# Designing an antibody against a GspB domain

An arginine on a strand of the target lies between the starting antibody's chains, touched by both. The target is the type II secretion system protein GspB C-terminal domain-containing protein from Burkholderiales genera incertae sedis.

Target sequence: MDPAPAPTPSSKVPTLAELPDDVRRSLPSLSVSGAMYSDSPANRMLLINNRVFHEGDQPVAGLVLEEIRLKSAVFRYRGTRYAVSY

Starting antibody Fv: VH: EVQLVESGGGLVQPDGSLRLSCAVSGYISEKIYSMNWIRQTPGKGLEWVASVFSFGAKYYNPSVKGRITISRDGSKNTFYLQMNSLRAEDTAVYYCAKGSVLQGMLVIDVWGQGTLVTVSS VL: DIQLTQSPSSLSASVGDRVTITCRASKSLSFAGSNSLNWYQQKPGRAPKLLIYAASNLQSGVPSRFSGSGSGTDFTLTISSLQPEDFATYYCQQNLTPLTTFGQGTKVEIK

Predicted structure:
Amino acid sequence: MDPAPAPTPSSKVPTLAELPDDVRRSLPSLSVSGAMYSDSPANRMLLINNRVFHEGDQPVAGLVLEEIRLKSAVFRYRGTRYAVSY
Amino acid sequence: EVQLVESGGGLVQPDGSLRLSCAVSGYISEKIYSMNWIRQTPGKGLEWVASVFSFGAKYYNPSVKGRITISRDGSKNTFYLQMNSLRAEDTAVYYCAKGSVLQGMLVIDVWGQGTLVTVSS
Amino acid sequence: DIQLTQSPSSLSASVGDRVTITCRASKSLSFAGSNSLNWYQQKPGRAPKLLIYAASNLQSGVPSRFSGSGSGTDFTLTISSLQPEDFATYYCQQNLTPLTTFGQGTKVEIK
């Protein structure tokens, strides 16, 4: 087995503030109020507008919640990845 | 069935302090995702005061301007509301109320009986 | 800050009447295909009780004469045939963000 899994393209993901202005304006506006992290992926959850989402969910059309980390969450919208800190 | 019991209310002088407690007991069929403090002036409406989420985030009504702190003990069975610099307008019945997830949405579904705080002039 | 305005502030009604209470939000409560608007009943000297969540979902144990409707900014609680135990104050509540707010309440009194 190759011991080097792709370690984390998500660890280099730009924040909202780091995105170009035109890209940032095209993103859906969401209120992320917090997350519950777990070593078990099925138990990870993110509260967006007080609704529960899990990794892989689409809170709005075209927006994928890719990863829930301890202090941030990674989203993908139409090929653009970005992180929201909490 | 989950039961919430508030305690710690009473008469307090202006600019005084008081700590309210919310004890959780009974069978919990769903996770407690938040604990919320809501107050009600006698004969008037409901006003949200503060919330703490199961992941630790805390939120406060801007009207309480850092005079109020919500917390929980390490056992997760008791929640507290520390109230400082109390004013006459803080006179109210204080409820604790738990948040559950219903159909993917956080909803405040179970309330305690309330505890009265009276700030005398 | 999302304000909720209920109408009317109070009403008098007889047993058997159809009662309608409205709640208007200062901004849309729609998100992800549903609305973050809940309804509570409070009887004198008692804690509030959840009736309706997400605008139209009836909480377990709540009689079917209660229903909720509406979307966006305009919401309605309906009691189809008022019963003696329904005389109470009703509150709407928005939970779109962690900074939750309540309407001012609607008192339903016996005529």

All structures and outcomes here are computed predictions, not measurements. Numbering runs sequentially along each chain, rather than by an antibody scheme. Antibody residues are marked heavy-chain or light-chain, and the others belong to the target. Each variant is made from and compared with the current lead, initially the starting design.

## CDR-L1 and the hydrophobic patch

Q: Heavy-chain Gly104 in CDR-H3 forms a backbone hydrogen bond with target Val52. In CDR-L1, light-chain Phe31 nestles among target Leu30, Ile48, Asn49, Arg51, Phe53, Pro59 and Val60, while light-chain Ser34 hydrogen-bonds to Arg51. Does combining heavy-chain Gly104Gln with light-chain Phe31Thr and Ser34Arg impair binding?

A: Yes, predicted binding is impaired, and no reliable pose emerges. Threonine may underfill the patch, arginine may repel Arg51, and glutamine may strain the loop, but these effects cannot be separated.

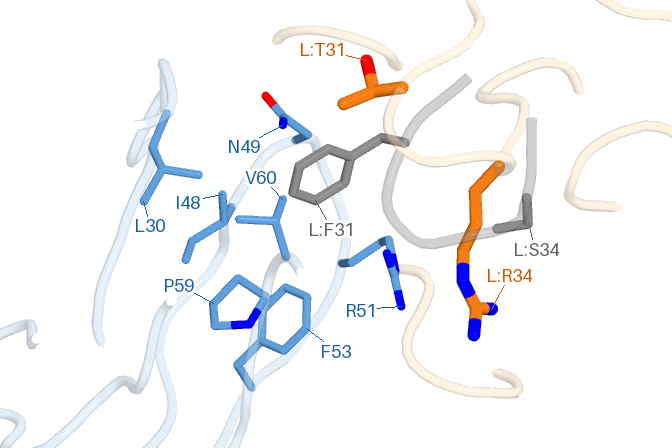
Light-chain Phe31Thr and Ser34Arg, with old side chains gray, new ones orange, and target residues including Ile48, Arg51 and Phe53 blue. In every panel, a dashed line is a polar contact in that particular model; the text follows the consensus of the predictions, so the two can differ.

Q: With light-chain Phe31Glu alone, replacing the ring in that patch, does the binder become less sticky?

A: Yes, it is predicted to be less sticky. Its placement is uncertain, but burying a charge among mostly nonpolar residues is probably costly, even near Arg51.

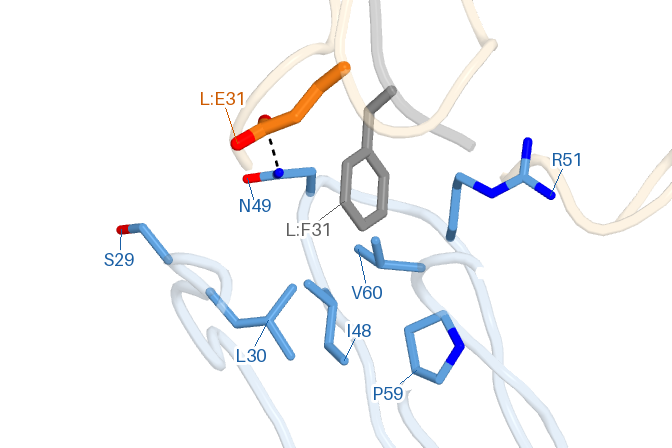
Light-chain Phe31Glu near target Leu30, Ile48, Arg51 and Val60.

Q: Is light-chain Phe31His, which offers the same patch a different ring, harmful or helpful?

A: Harmful, by prediction, with no dependable pose. Histidine is smaller and more polar, suggesting that the patch needs hydrophobic bulk as well as ring shape.

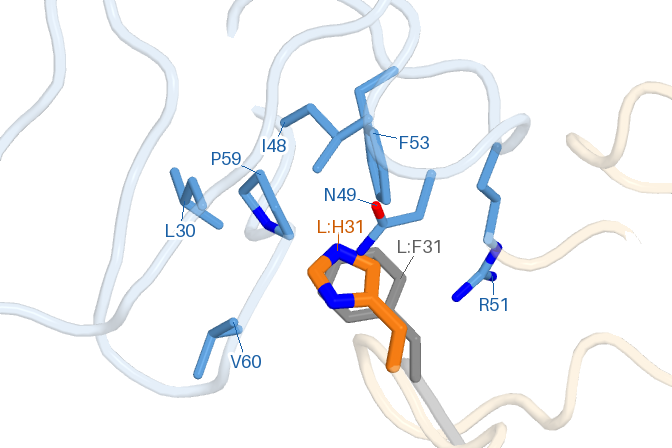
Light-chain Phe31His near target Leu30, Ile48, Phe53 and Val60.

## The heavy-chain loops near Leu47 and Asn50

Q: Heavy-chain Phe53 in CDR-H2 rests against target Leu47. What happens to affinity with heavy-chain Phe53Asn?

A: Predicted affinity rises sharply, and this variant becomes the current lead. The asparagine hydrogen-bonds to the backbone of Ser33, and light-chain Leu96 gains a backbone hydrogen bond to Asn49. Removing the bulky ring may let the antibody settle more comfortably.

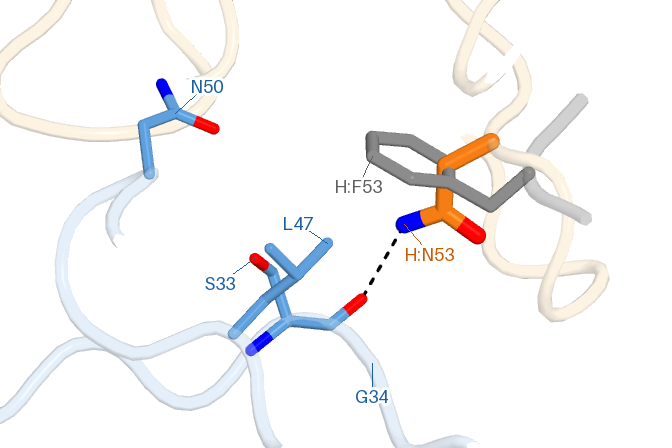
Heavy-chain Phe53Asn beside target Ser33, Gly34, Leu47 and Asn50.

Q: Heavy-chain Leu106 in CDR-H3 lies against Asn50, and their backbones hydrogen-bond. Quick check on heavy-chain Leu106Gln: gain, loss, or wash?

A: A large predicted loss, leaving no trustworthy pose. Glutamine could make the same backbone bond, so leucine's nonpolar side chain probably helps hold the loop in place.

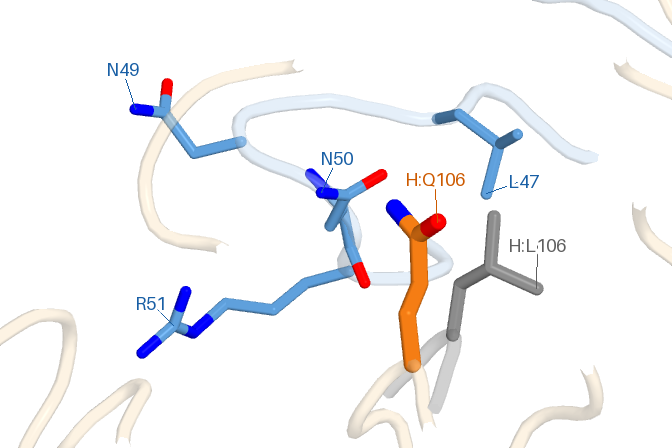
Heavy-chain Leu106Gln, laid onto the earlier design's pose, near target Leu47, Asn49, Asn50 and Arg51.

## Around Arg51, Pro59 and Ser33

Q: Light-chain Ser34 hydrogen-bonds to Arg51 through both backbone and side chain. Does the light-chain Ser34Gln variant retain less affinity than the current lead?

A: Yes, it is predicted to retain less. Glutamine keeps both kinds of bond and also leans on Arg51, so the contacts do not explain the drop. Immobilizing a longer, flexible side chain may carry a cost.

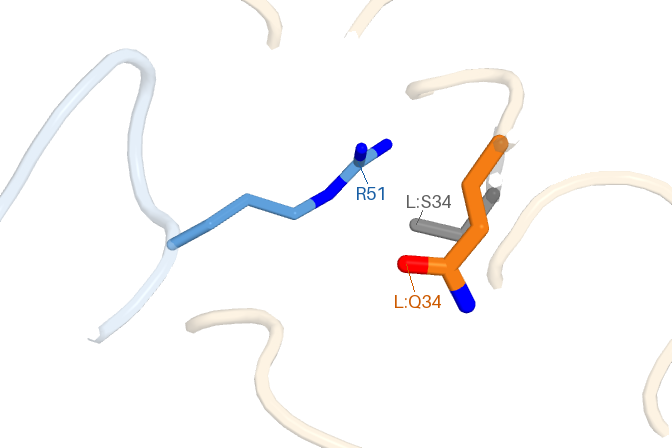
Light-chain Ser34Gln beside target Arg51.

Q: Heavy-chain Tyr59 in CDR-H2 touches Ser33, light-chain Ala32 in CDR-L1 touches target Phe53, and light-chain Thr100 in CDR-L3 has no stable target partner. Does heavy-chain Tyr59His with light-chain Ala32Ser and Thr100Leu impair binding?

A: No, predicted binding improves, and all three mutations carry forward. The histidine still touches Ser33, the new serine hydrogen-bonds to the backbone of Pro59, and the leucine only grazes Asn50. Light-chain Thr97 loses contact with Ser31. The new bond is a plausible contributor, but no mutation can be credited individually.

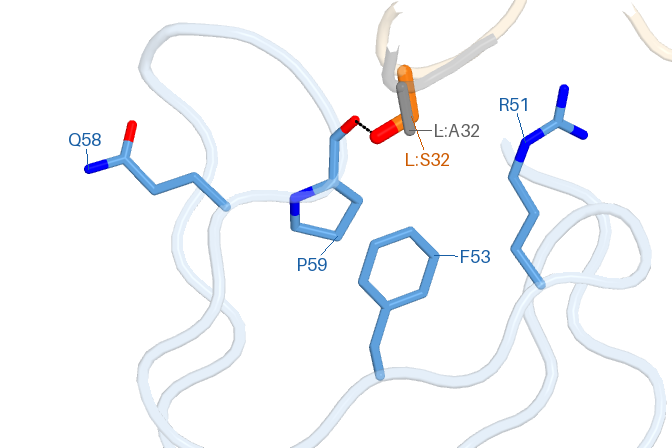
Light-chain Ala32Ser near target Arg51, Phe53, Gln58 and Pro59.

## CDR-H2 and the strand from Ser33 to Met36

Q: Heavy-chain Asn53 hydrogen-bonds to the backbone of Ser33. With heavy-chain Asn53Thr, does the binder become less sticky?

A: No, it is modelled as stickier and becomes the current lead. Threonine makes no lasting target contact, yet heavy-chain Lys31 and Tyr33 now reach Met36, and heavy-chain Phe55 pairs its backbone with that of Ala35. Since asparagine and threonine both outdo phenylalanine, leaving neighbors room seems to matter more than bonding to Ser33.

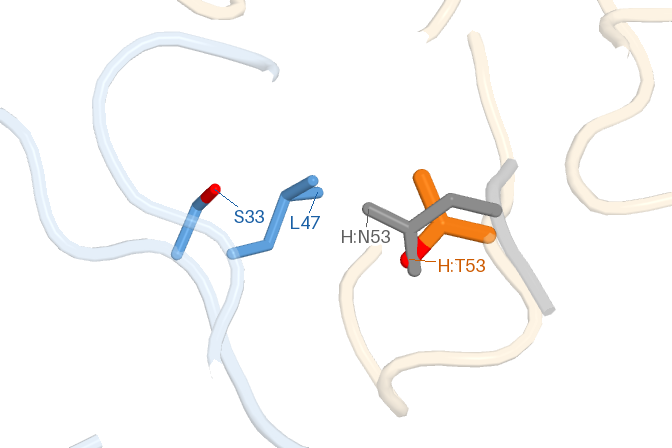
Heavy-chain Asn53Thr near target Ser33 and Leu47.

Q: Besides bonding to Ala35, heavy-chain Phe55 lies against it and against Gly34, Met36, Met45, Leu47 and Val52. Is heavy-chain Phe55Asn harmful or helpful?

A: Harmful, the prediction suggests. Asparagine keeps the backbone pairing, adds hydrogen bonds to Ala35, Leu70 and Lys71, and touches Tyr86, but leaves Met36, Met45, Leu47 and Val52. Neighboring contacts shift too, with heavy-chain Lys31 losing Met36. The added polar bonds apparently cannot replace the ring's hydrophobic burial.

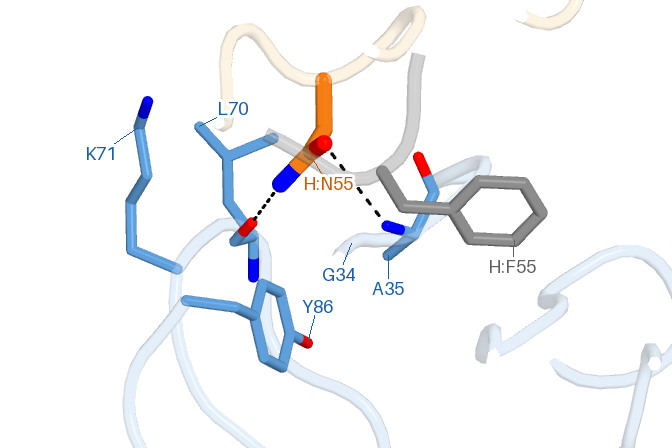
Heavy-chain Phe55Asn, with the old binder laid onto the new pose, near target Gly34, Ala35, Leu70, Lys71 and Tyr86.

## The light-chain loops and their neighbors

Q: Light-chain Ser32 hydrogen-bonds to the backbone of Pro59. What happens to affinity with light-chain Ser32Leu?

A: Computed affinity falls steeply. Leucine touches target Phe53, Pro59 and Val60 but gives up the hydrogen bond, while light-chain Phe31 loses Ile48 and Val60. The larger side chain probably crowds that ring from its seat.

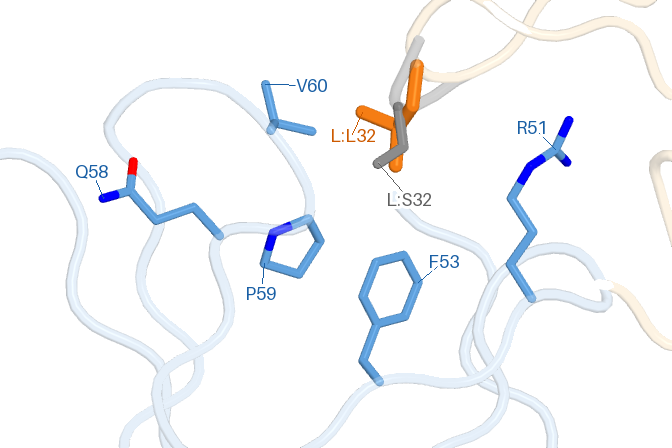
Light-chain Ser32Leu near target Phe53, Pro59 and Val60.

Q: Heavy-chain Ser54 in CDR-H2 contacts Met36, light-chain Ser34 bonds to Arg51, and light-chain Leu100 brushes Asn50. Quick check on heavy-chain Ser54Ala with light-chain Ser34Val and Leu100Met: gain, loss, or wash?

A: A predicted loss. The alanine only skims Ala35 and Met36, the valine touches Arg51 without hydrogen bonding, and the methionine finds no steady partner. Arg51 gains a bond to the backbone of light-chain Ser32, but loses its packing with light-chain Phe31 and its bond to light-chain Ser36. This disturbed network may be responsible, though no mutation is isolated.

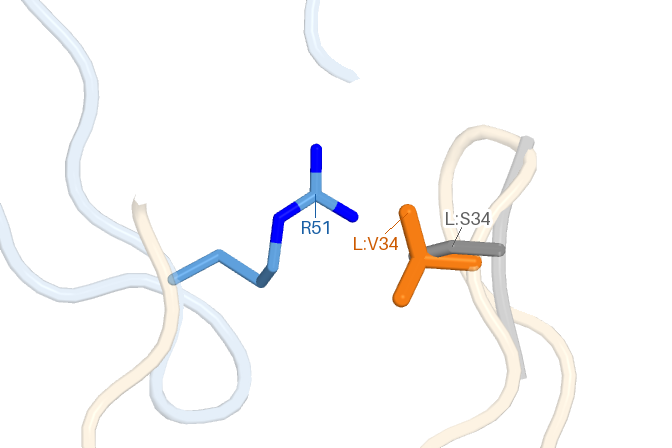
Light-chain Ser34Val beside target Arg51.

Q: In the current lead, light-chain Thr97 in CDR-L3 again touches Ser31, and its backbone bonds to Asn50. Does the light-chain Thr97Asn variant retain less affinity?

A: No, predicted affinity is about the same, and the current lead stays. The bond to Asn50 survives, while the Ser31 contact disappears, as does that between heavy-chain Lys31 and Met36. The backbone seems to do the main work at this position.

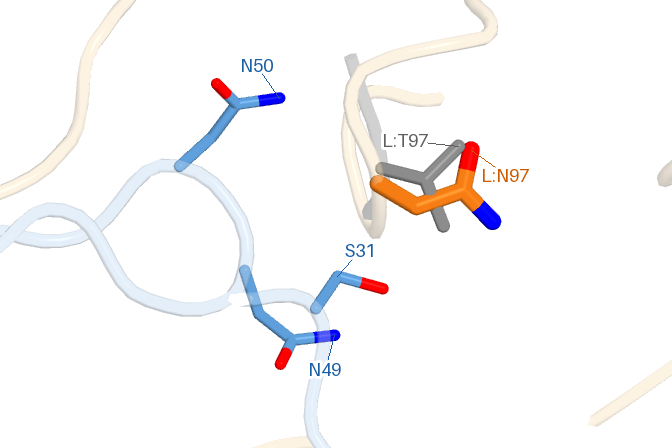
Light-chain Thr97Asn near target Ser31, Asn49 and Asn50.

## The stretch from Asn50 to Val52

Q: Heavy-chain Met105 in CDR-H3 lies against Arg51. Does heavy-chain Met105Glu impair binding?

A: Yes, modelled binding is impaired. Glutamate touches Arg51, but no salt bridge appears, and light-chain Phe31 and Ser34 lose their hydrogen bonds to it. The charge may draw the arginine away from those partners.

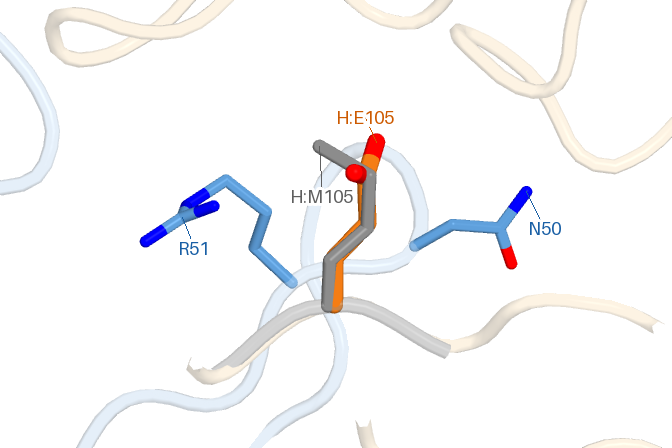
Heavy-chain Met105Glu beside target Asn50 and Arg51.

Q: Heavy-chain Gly104 bonds to Val52, light-chain Ser34 to Arg51, and the backbone of light-chain Asn95 in CDR-L3 to Asn50. With heavy-chain Gly104Asn plus light-chain Ser34Gly and Asn95Leu, does the binder become less sticky?

A: Yes, far less sticky by prediction, and it cannot be placed reliably. Altered loop shapes or the missing serine hydroxyl could contribute, but the cause remains unresolved.

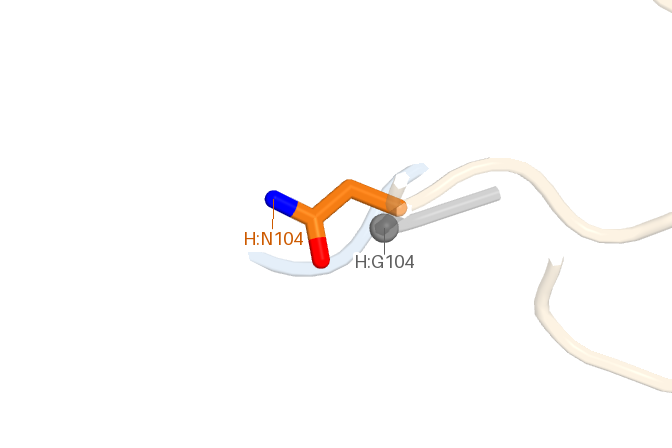
Heavy-chain Gly104Asn, with no target residue close enough to be drawn.

Q: Light-chain Ser36 in CDR-L1 also hydrogen-bonds to Arg51. Is light-chain Ser36Trp harmful or helpful?

A: Very harmful, according to the prediction, with no convincing pose. Tryptophan removes the hydroxyl and probably cannot fit beside the arginine.

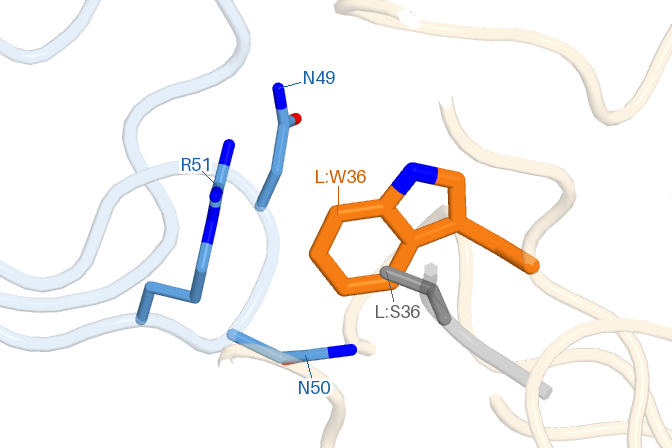
Light-chain Ser36Trp near target Asn49, Asn50 and Arg51.

## Both hydrophobic patches

Q: Heavy-chain Phe55 covers the patch around Met45 and Leu47, light-chain Phe31 covers that around Ile48 and Val60, and light-chain Ser32 bonds to Pro59. What happens to affinity with heavy-chain Phe55Leu plus light-chain Phe31Tyr and Ser32Leu?

A: Predicted affinity falls sharply. Heavy-chain Leu55 shifts toward Val32, Ser33 and Tyr86, losing the backbone bond with Ala35. Light-chain Tyr31 keeps Arg51 and bonds to the backbone of Pro59 but leaves the hydrophobic patch, while light-chain Leu32 touches only target Phe53. Both patches seem poorly filled, although light-chain Ser32Leu causes a large predicted loss alone, so the other mutations' shares are unknown.

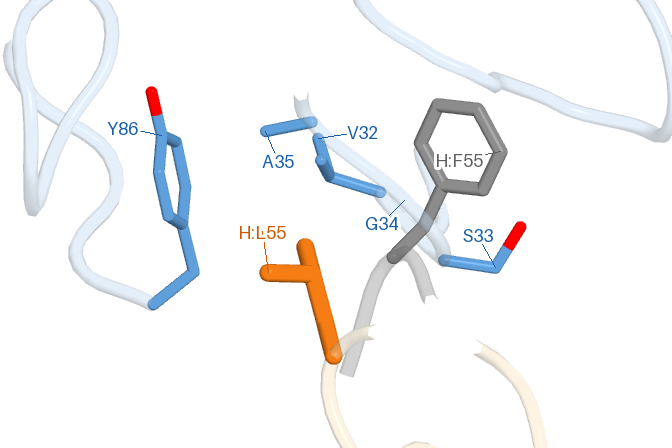
Heavy-chain Phe55Leu, with the old binder laid onto the new pose, near target Val32, Ser33, Gly34, Ala35 and Tyr86.

## The whole interface

The best design carries heavy-chain Phe53Thr and Tyr59His with light-chain Ala32Ser and Thr100Leu. It is predicted to bind far better than the start, with a confidently modelled interface.

Final design: VH: EVQLVESGGGLVQPDGSLRLSCAVSGYISEKIYSMNWIRQTPGKGLEWVASVTSFGAKHYNPSVKGRITISRDGSKNTFYLQMNSLRAEDTAVYYCAKGSVLQGMLVIDVWGQGTLVTVSS VL: DIQLTQSPSSLSASVGDRVTITCRASKSLSFSGSNSLNWYQQKPGRAPKLLIYAASNLQSGVPSRFSGSGSGTDFTLTISSLQPEDFATYYCQQNLTPLLTFGQGTKVEIK

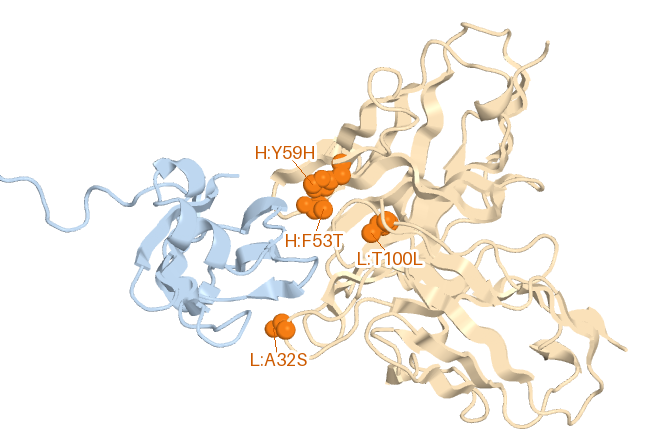
The final complex, with the target pale blue, the binder pale orange, and side chains that differ from the start as orange spheres.

The predictions favor a hydrophobic ring on each patch: light-chain Phe31 against target Leu30, Ile48, Phe53 and Val60, and heavy-chain Phe55 against Met36, Met45, Leu47 and Val52. Heavy-chain Gly104 and nonpolar Leu106 pair their backbones with target Val52 and Asn50, while the CDR-L3 backbone holds Asn49 and Asn50. Around Arg51, the preferred partners are the small hydroxyl-bearing light-chain Ser34 and Ser36 and the uncharged heavy-chain Met105.

Near the rings, the predictions favor small polar residues, namely heavy-chain Thr53 and light-chain Ser32. They disfavor polar replacements for either ring or for heavy-chain Leu106, bulk beside the rings or Arg51, and glutamate at heavy-chain position 105.